Side-chain replacements in an antibody Fv modelled against an ArpU family regulator

A methionine near the end of a helix, touched by both antibody chains, marked the binding site on the target, an ArpU family transcriptional regulator from Lactobacillaceae. Around it lay neighbouring helices, the loop following its own helix, and the target's N-terminal segment. All structures were computed, and each effect on binding was judged by a model's rating of the interface, with nothing measured.

Target sequence: MMRLDPPDNREVDYSKTRNNVTNWFDTEYSKYQRLANIPVISSVRLSLAPKGTASANSVEDMNVNRANAKQVLEFVEAVINSLGDYKPFLEARYIKKLQTWQIEERLGFGHSQTQTRIRKACALFAQTMDMTAGTQLTAYKD

Starting Fv: VH: QVQLVQSGAEVKKPGSSVKVSCKASGGSFFVVVLHWVRQAPGQGLEWIGRIVTLYDNTNYNQKFKGRATITADKSTSTAYMELSSLRSEDTAVYYCAREEFELKGLIQYWGQGTLVTVSS VL: QIQLTQSPSSLSASVGDRVTITCSASSSVSSIYWYQQKPGKAPKAWIYYTSNLQSGVPSRFSGSGSGTDYTLTISSLQPEDFATYYCQQLYSYTYTFGGGTKVEIK

Computed backbone of the complex, before any changes:
Amino acid sequence: MMRLDPPDNREVDYSKTRNNVTNWFDTEYSKYQRLANIPVISSVRLSLAPKGTASANSVEDMNVNRANAKQVLEFVEAVINSLGDYKPFLEARYIKKLQTWQIEERLGFGHSQTQTRIRKACALFAQTMDMTAGTQLTAYKD
Amino acid sequence: QVQLVQSGAEVKKPGSSVKVSCKASGGSFFVVVLHWVRQAPGQGLEWIGRIVTLYDNTNYNQKFKGRATITADKSTSTAYMELSSLRSEDTAVYYCAREEFELKGLIQYWGQGTLVTVSS
Amino acid sequence: QIQLTQSPSSLSASVGDRVTITCSASSSVSSIYWYQQKPGKAPKAWIYYTSNLQSGVPSRFSGSGSGTDYTLTISSLQPEDFATYYCQQLYSYTYTFGGGTKVEIK
């Protein structure tokens, strides 16, 4: 079970934090998913490119970026797996991309409890990512 | 197996800078939390700061903010700590260390240490 | 930033003695980590989350505490326990160590 250590004395803004987490999945996570799925580019394809458009360094950079993206996806999976009782809520919302009513049905909670648990899952995910990956996902109330 | 190998001992004059390196092997370096900790002769452990390599996010002990700079080079799996405006009280063994992902806050894997001596 | 005060700074005890080392925080923390360091060596992670022993740590070691007051106890001191012990905390992305407690065997 993961413990939350507050980064300072300020109260977490659960709504803003959830928005930050949603945006991160829609932008950064989606970017890594796309990069991880770029087909492997070989020297044969490089030789077919028009002169001056691609190089061996360019192909190597694409392969390195693909490998790095896969490492990020594996890291995020490990963070999600460490969320204990909140893992199913984060997975349902951001990995399986279920609508709220589907999450309620699968996990057996009413609408209000489902939303509260999603917000807490986002807060735990955000704080863990901030600590372990160096993100700035956690927001605080003024 | 995670291993951290640091650069060799250095002798520096007051007012100069030192840059200690820490090469990591035996695991991913793309997303890691790496610390620098020092120990003056006969004294205790003192946390300098940390870097998280994915976005190069750093946090420093306020005592060293402005003098310490922690960086990482993912292509060589090497972290660096630079300390400027050296004083004699900066004489210490400098350790790099890697935090355990599953046990947050636990500084699990330590380098062998680098002795930095500051003398006039 | 949170300060950790260890006491005593050093102690001498006989083999078989019960040894208790304290670590006091300037404000409440959620947990404490302990490290063992032998001369000329890097520290070793010893206890995490206040009371959990690292793999290979003998069961004569224990940790406890909450809030601001934490302890490391050795129930029956052995010659190999000669070392300096450090507590450490994490709060607000800042890590701090206690000043250390040197344990010497009489």

Residues were numbered sequentially along each chain, not by an antibody scheme. In the starting model, the methionine, target M131, met VH R50 and VL Y93. CDR-H1 lay against target N68, Q71, V72 and F75, CDR-H2 covered target A133 to T135, and CDR-H3 and the VL loops reached the N-terminal segment. Each trial was compared with its parent, the best design up to that point.

Trial 1 combined Y to Q at VH position 55 with Y to N at VL position 93, and was predicted to diminish binding. In the parent, VH Y55 hydrogen-bonded to target E28 and lay against G134 and T135, while VL Y93 rested on target P7, D130 and M131. The variant could not be placed reliably. Smaller amides probably could not cover the surface that the rings had, but the two effects were not separable. Both tyrosines were kept.

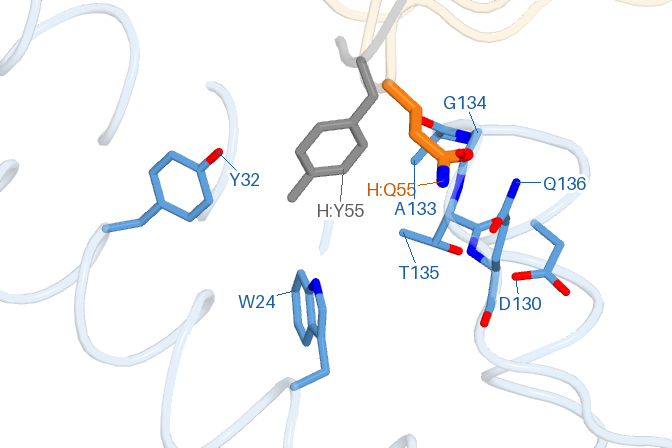
Y to Q at VH position 55, laid onto the parent's pose, with the old side chain gray, the new one orange and target residues including W24, G134 and T135 blue. In every panel, a dashed line is a polar contact in that particular model; only those that persist from model to model count as bonds in the text.

In trial 2, N to R at VH position 57, predicted affinity rose sharply. The asparagine had touched only target G134. The arginine kept that contact, extended to target Q136 and hydrogen-bonded to the backbone of G134 and T135. Nearby, VH Y55 gained a hydrogen bond to target W24. A long side chain with several donors plausibly suited this loop, since loops often leave backbone carbonyls available. This variant became the parent.

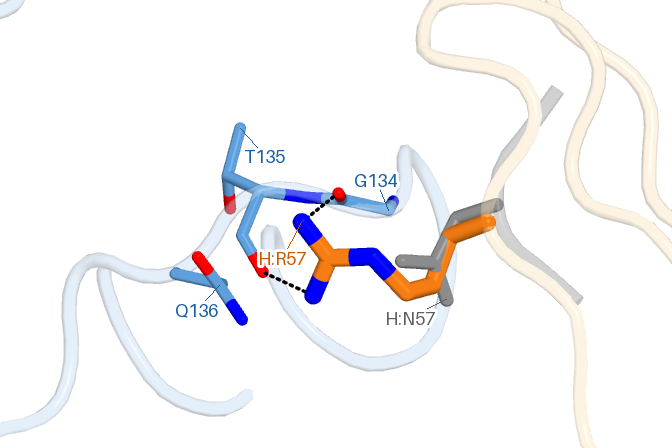
N to R at VH position 57, with target G134, T135 and Q136.

Trial 3 paired S to D at VH position 28 with L to I at VH position 54, and was computed to be strongly unfavorable. VH S28 had hydrogen-bonded to target Q71, and VH L54 had only grazed target Y32, V72 and A133. No dependable pose emerged for the variant. Either the new charge or the branching close to the CDR-H2 backbone could have been responsible, and neither replacement was retained.

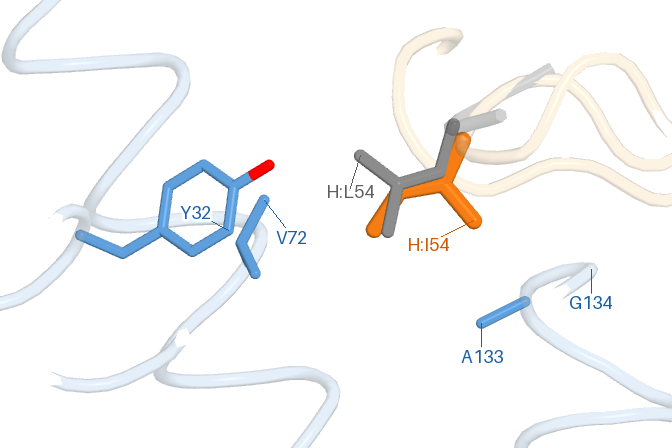
L to I at VH position 54, laid onto the parent's pose, with target Y32, V72, A133 and G134.

Trial 4, S to Y at VL position 31, left predicted affinity essentially unchanged. The serine had made no consistent contact, whereas the tyrosine lay against target R3. Added contact with this terminal segment apparently brought little by itself, and the parent stayed as it was.

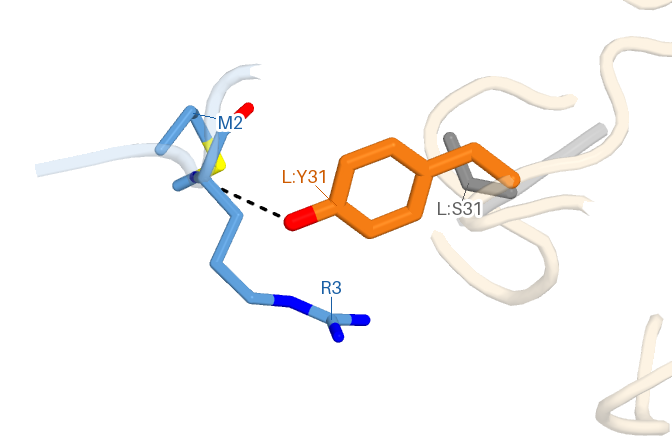
S to Y at VL position 31, with target M2 and R3.

Trial 5 joined K to I at VH position 104 with S to Y at VL position 31, and was predicted to boost binding. The isoleucine preserved the lysine's contacts with target M2 and T132 and added L4. VL Y31 only brushed target M1 and R3, and VH V31 lost a contact with target A133. Because the tyrosine alone had been neutral, the gain probably came from placing an uncharged, hydrophobic side chain beside the target's methionine and leucine, although a joint effect remained possible. Both replacements were carried forward.

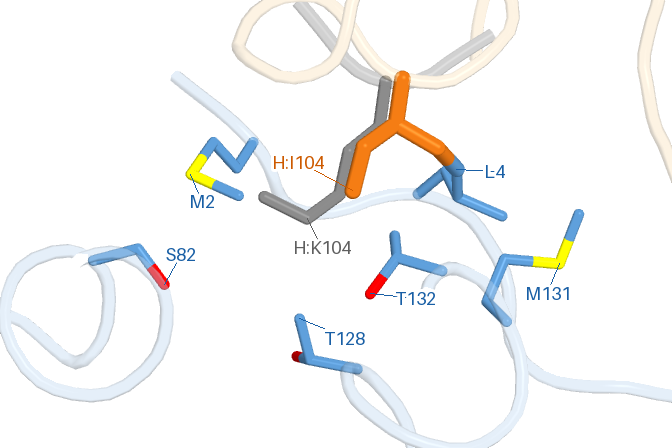
K to I at VH position 104, with target residues including M2, L4 and T132.

Trial 6, R to N at VH position 57 together with I to R at VH position 104, was inferior by the score. VH N57 touched only target G134, giving up the arginine's hydrogen bonds, and VH R104 kept target M2 and T132 but lost L4. The bond from VH Y55 to target W24 and the contact of VL Y91 with target D5 also disappeared, while VH V31 regained target A133. The result agreed with trials 2 and 5 without showing how the cost was divided. The parent was retained.

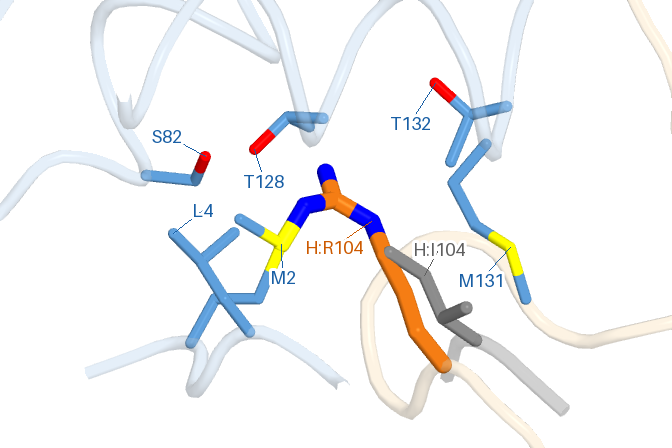
I to R at VH position 104, with target residues including M2, L4 and T132.

Trial 7, Y to P at VL position 93, was predicted to destabilize the complex severely. The tyrosine had covered target P7, D130 and M131, and the variant's position on the target was uncertain. Proline removed the aromatic surface and may also have distorted CDR-L3. As in trial 1, loss of this ring accompanied a poorer prediction, and the tyrosine stayed.

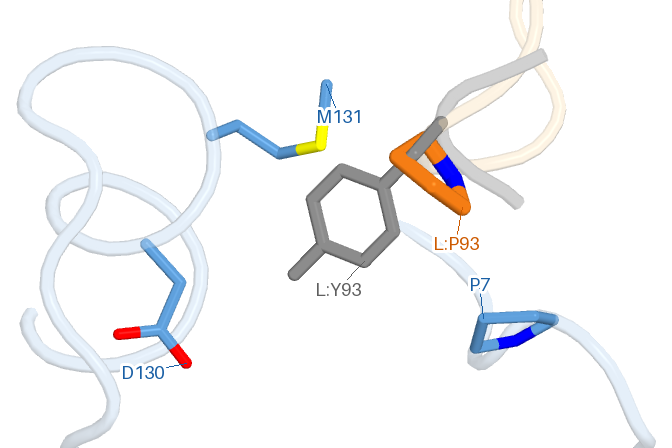
Y to P at VL position 93, with target P7, D130 and M131.

Trial 8 combined V to A at VH position 32 with V to T at VH position 52, and was far superior by the score. Direct contacts did not explain this: neither residue at position 32 steadily touched the target, and VH T52 lay on target A133 and G134 as the valine had. Elsewhere, VH L54 settled against target V72 and VH F101 reached target T128. VH R57 exchanged its hydrogen bonds to target G134 and Q136 for one to the T135 backbone. The pair may have let the loops seat differently, though neither could be credited alone. Both entered the parent.

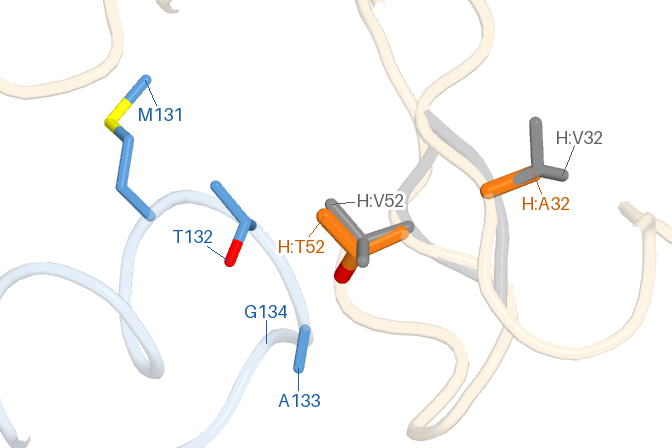
V to T at VH position 52 and V to A at VH position 32, with target M131 to G134.

With trial 9, Y to N at VH position 55, predicted affinity fell. The tyrosine had hydrogen-bonded to target W24 and E28 while contacting E28, G134 and T135. The asparagine bonded instead to the backbone of target A133 and G134, and VH L54 lost target V72. These local bonds apparently did not compensate for a ring long enough to bridge the loop and the helical residues. The replacement was dropped.

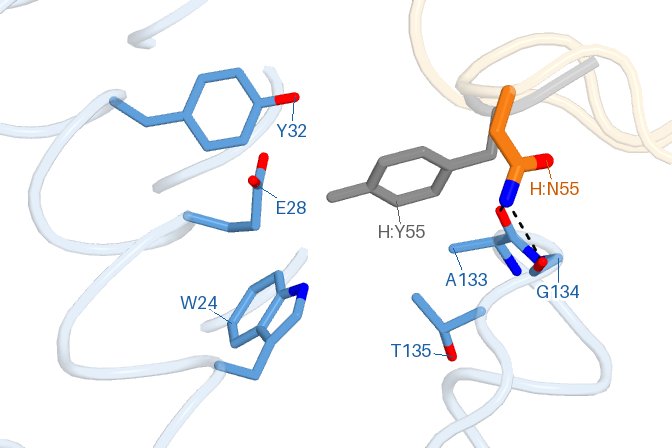
Y to N at VH position 55, with target residues including W24, E28, A133 and G134.

Trial 10, Y to V at VH position 55 with L to T at VL position 90, was computed to be unfavorable. VH V55 retained only target G134, and VL T90 scarcely reached target M131, against which the leucine had rested. VH L54 lost target V72 and VH F101 lost target T128, while VH R57 reverted to its previous hydrogen bonds and VH I104 gained target M131. Trial 9 suggested that losing the tyrosine was sufficient, but thinner cover of the methionine may have contributed. Neither replacement was kept.

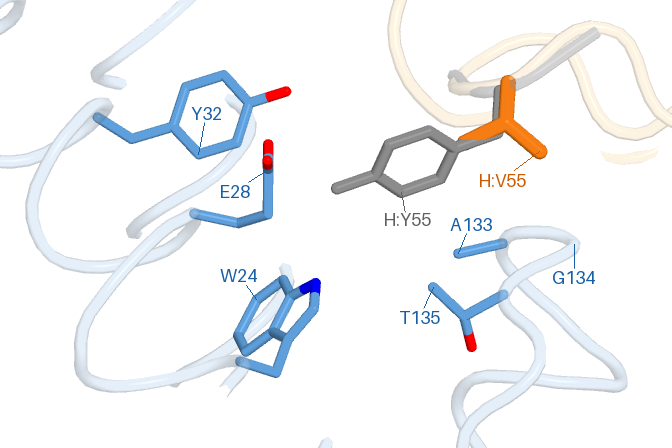
Y to V at VH position 55, with target residues including W24, E28, G134 and T135.

Trial 11 paired L to Y at VH position 54 with Y to R at VL position 91, and was predicted to diminish binding. VH Y54 kept target V72, added Y32 and A133, and hydrogen-bonded to Y32. However, the bonds from VH Y55 to target E28 and from VH R57 to target T135 were lost. VL R91 only skimmed target D5 and N9, whereas the tyrosine had sat against D5. Crowding in CDR-H2, loss of the VL ring, or both may have outweighed the new contacts. The parent stood.

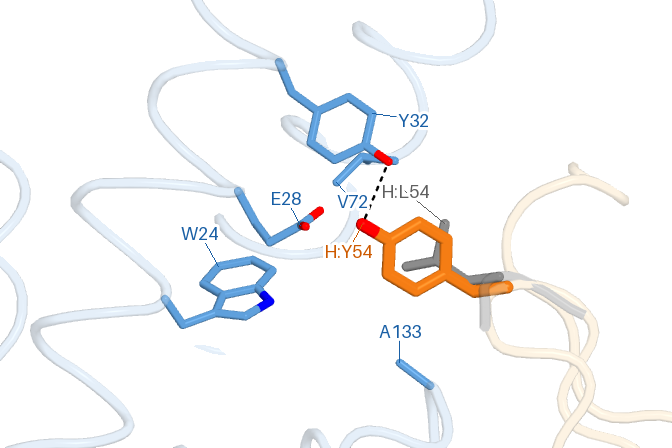
L to Y at VH position 54, with target residues including Y32, V72 and A133.

Trial 12, F to Y at VH position 101, was about level with the parent by the score. Both rings contacted target F75, A78 and T132, but the tyrosine lacked the contacts with V79 and T128. This largely nonpolar patch seemed to tolerate a hydroxyl without rewarding it, and phenylalanine was retained.

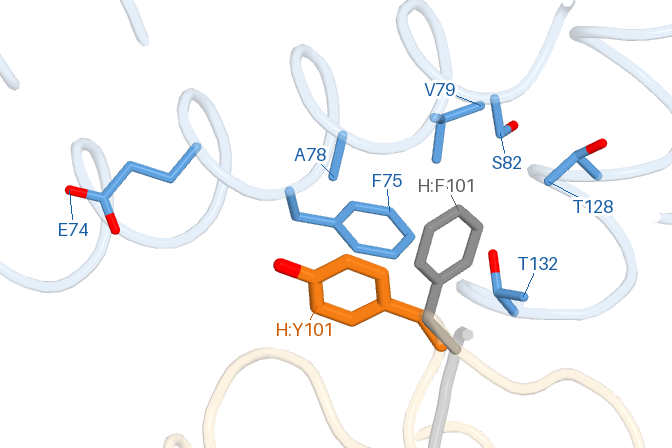
F to Y at VH position 101, with target residues including F75, A78, V79, T128 and T132.

In trial 13, R to I at VH position 50, predicted affinity fell steeply. The arginine had lain against target M131 and hydrogen-bonded to its backbone, whereas the isoleucine made no lasting contact. VH F101 also lost target T128, VH I104 lost target M2, and VL Y95 lost target M131. Carbonyls at a helix end often lack partners, so the arginine probably supplied an anchor that a short, nonpolar side chain could not. It was kept.

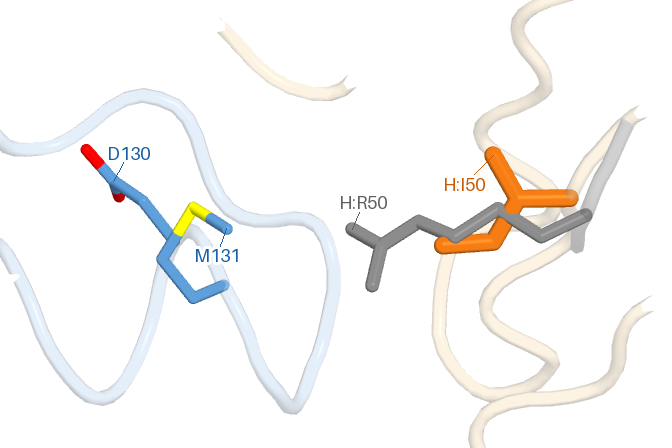
R to I at VH position 50, with target D130 and M131.

Trial 14 combined T to P at VH position 52 with I to P at VH position 104, and was predicted to destabilize the complex. VH P52 still touched target A133 and G134, VH P104 kept target M2 while trading T132 for L4, and VH Y55 gained target A133. These modest shifts did not clearly explain the result, which may have reflected proline's constraint on either loop. Neither replacement was adopted.

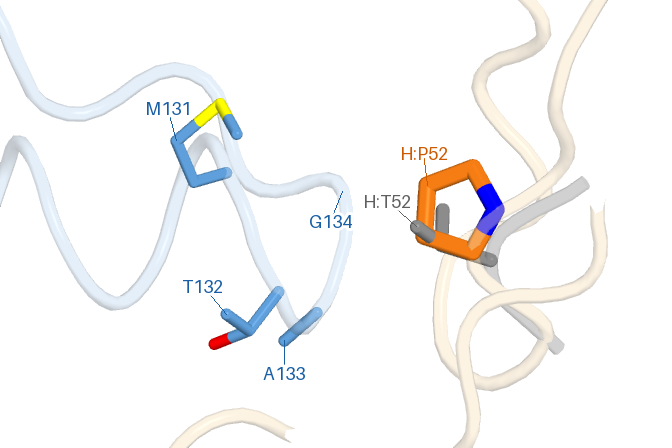
T to P at VH position 52, with target M131 to G134.

The best design overall came from trial 8. It carried V to A at position 32, V to T at position 52, N to R at position 57 and K to I at position 104 in VH, plus S to Y at position 31 in VL. It was far superior to the start by the score, and its interface was predicted with confidence.

Final Fv: VH: QVQLVQSGAEVKKPGSSVKVSCKASGGSFFVAVLHWVRQAPGQGLEWIGRITTLYDRTNYNQKFKGRATITADKSTSTAYMELSSLRSEDTAVYYCAREEFELIGLIQYWGQGTLVTVSS VL: QIQLTQSPSSLSASVGDRVTITCSASSSVSYIYWYQQKPGKAPKAWIYYTSNLQSGVPSRFSGSGSGTDYTLTISSLQPEDFATYYCQQLYSYTYTFGGGTKVEIK

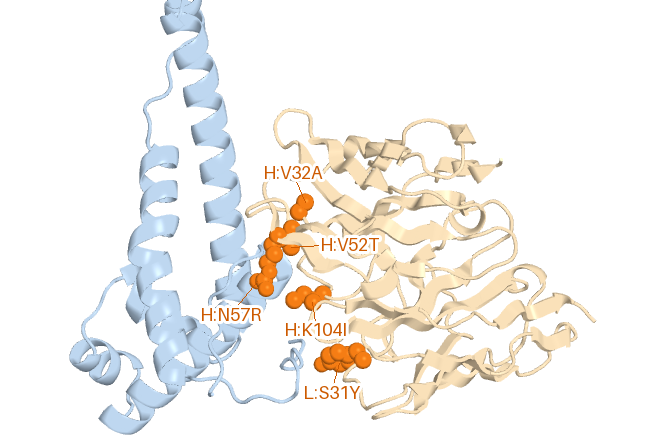
The whole final complex, with the target pale blue, the binder pale orange and side chains that differ from the start as orange spheres.

Overall, the predictions favored long hydrogen-bond donors facing the target's backbone, namely VH R50 at target M131 and VH R57 at the following loop. They also favored tyrosine at VH position 55, reaching target W24 and E28, and at VL position 93, which joined VL L90 and Y95 around target M131. Either phenylalanine or tyrosine suited VH position 101, against target F75 and A78. From paired replacements only, they favored isoleucine at VH position 104, near target M2 and T132, and VH A32 together with T52. They argued against shortening the anchoring arginines and tyrosines and, less cleanly, against the prolines tried, positive charge at VH position 104, and new contacts gained at the expense of existing CDR-H2 hydrogen bonds.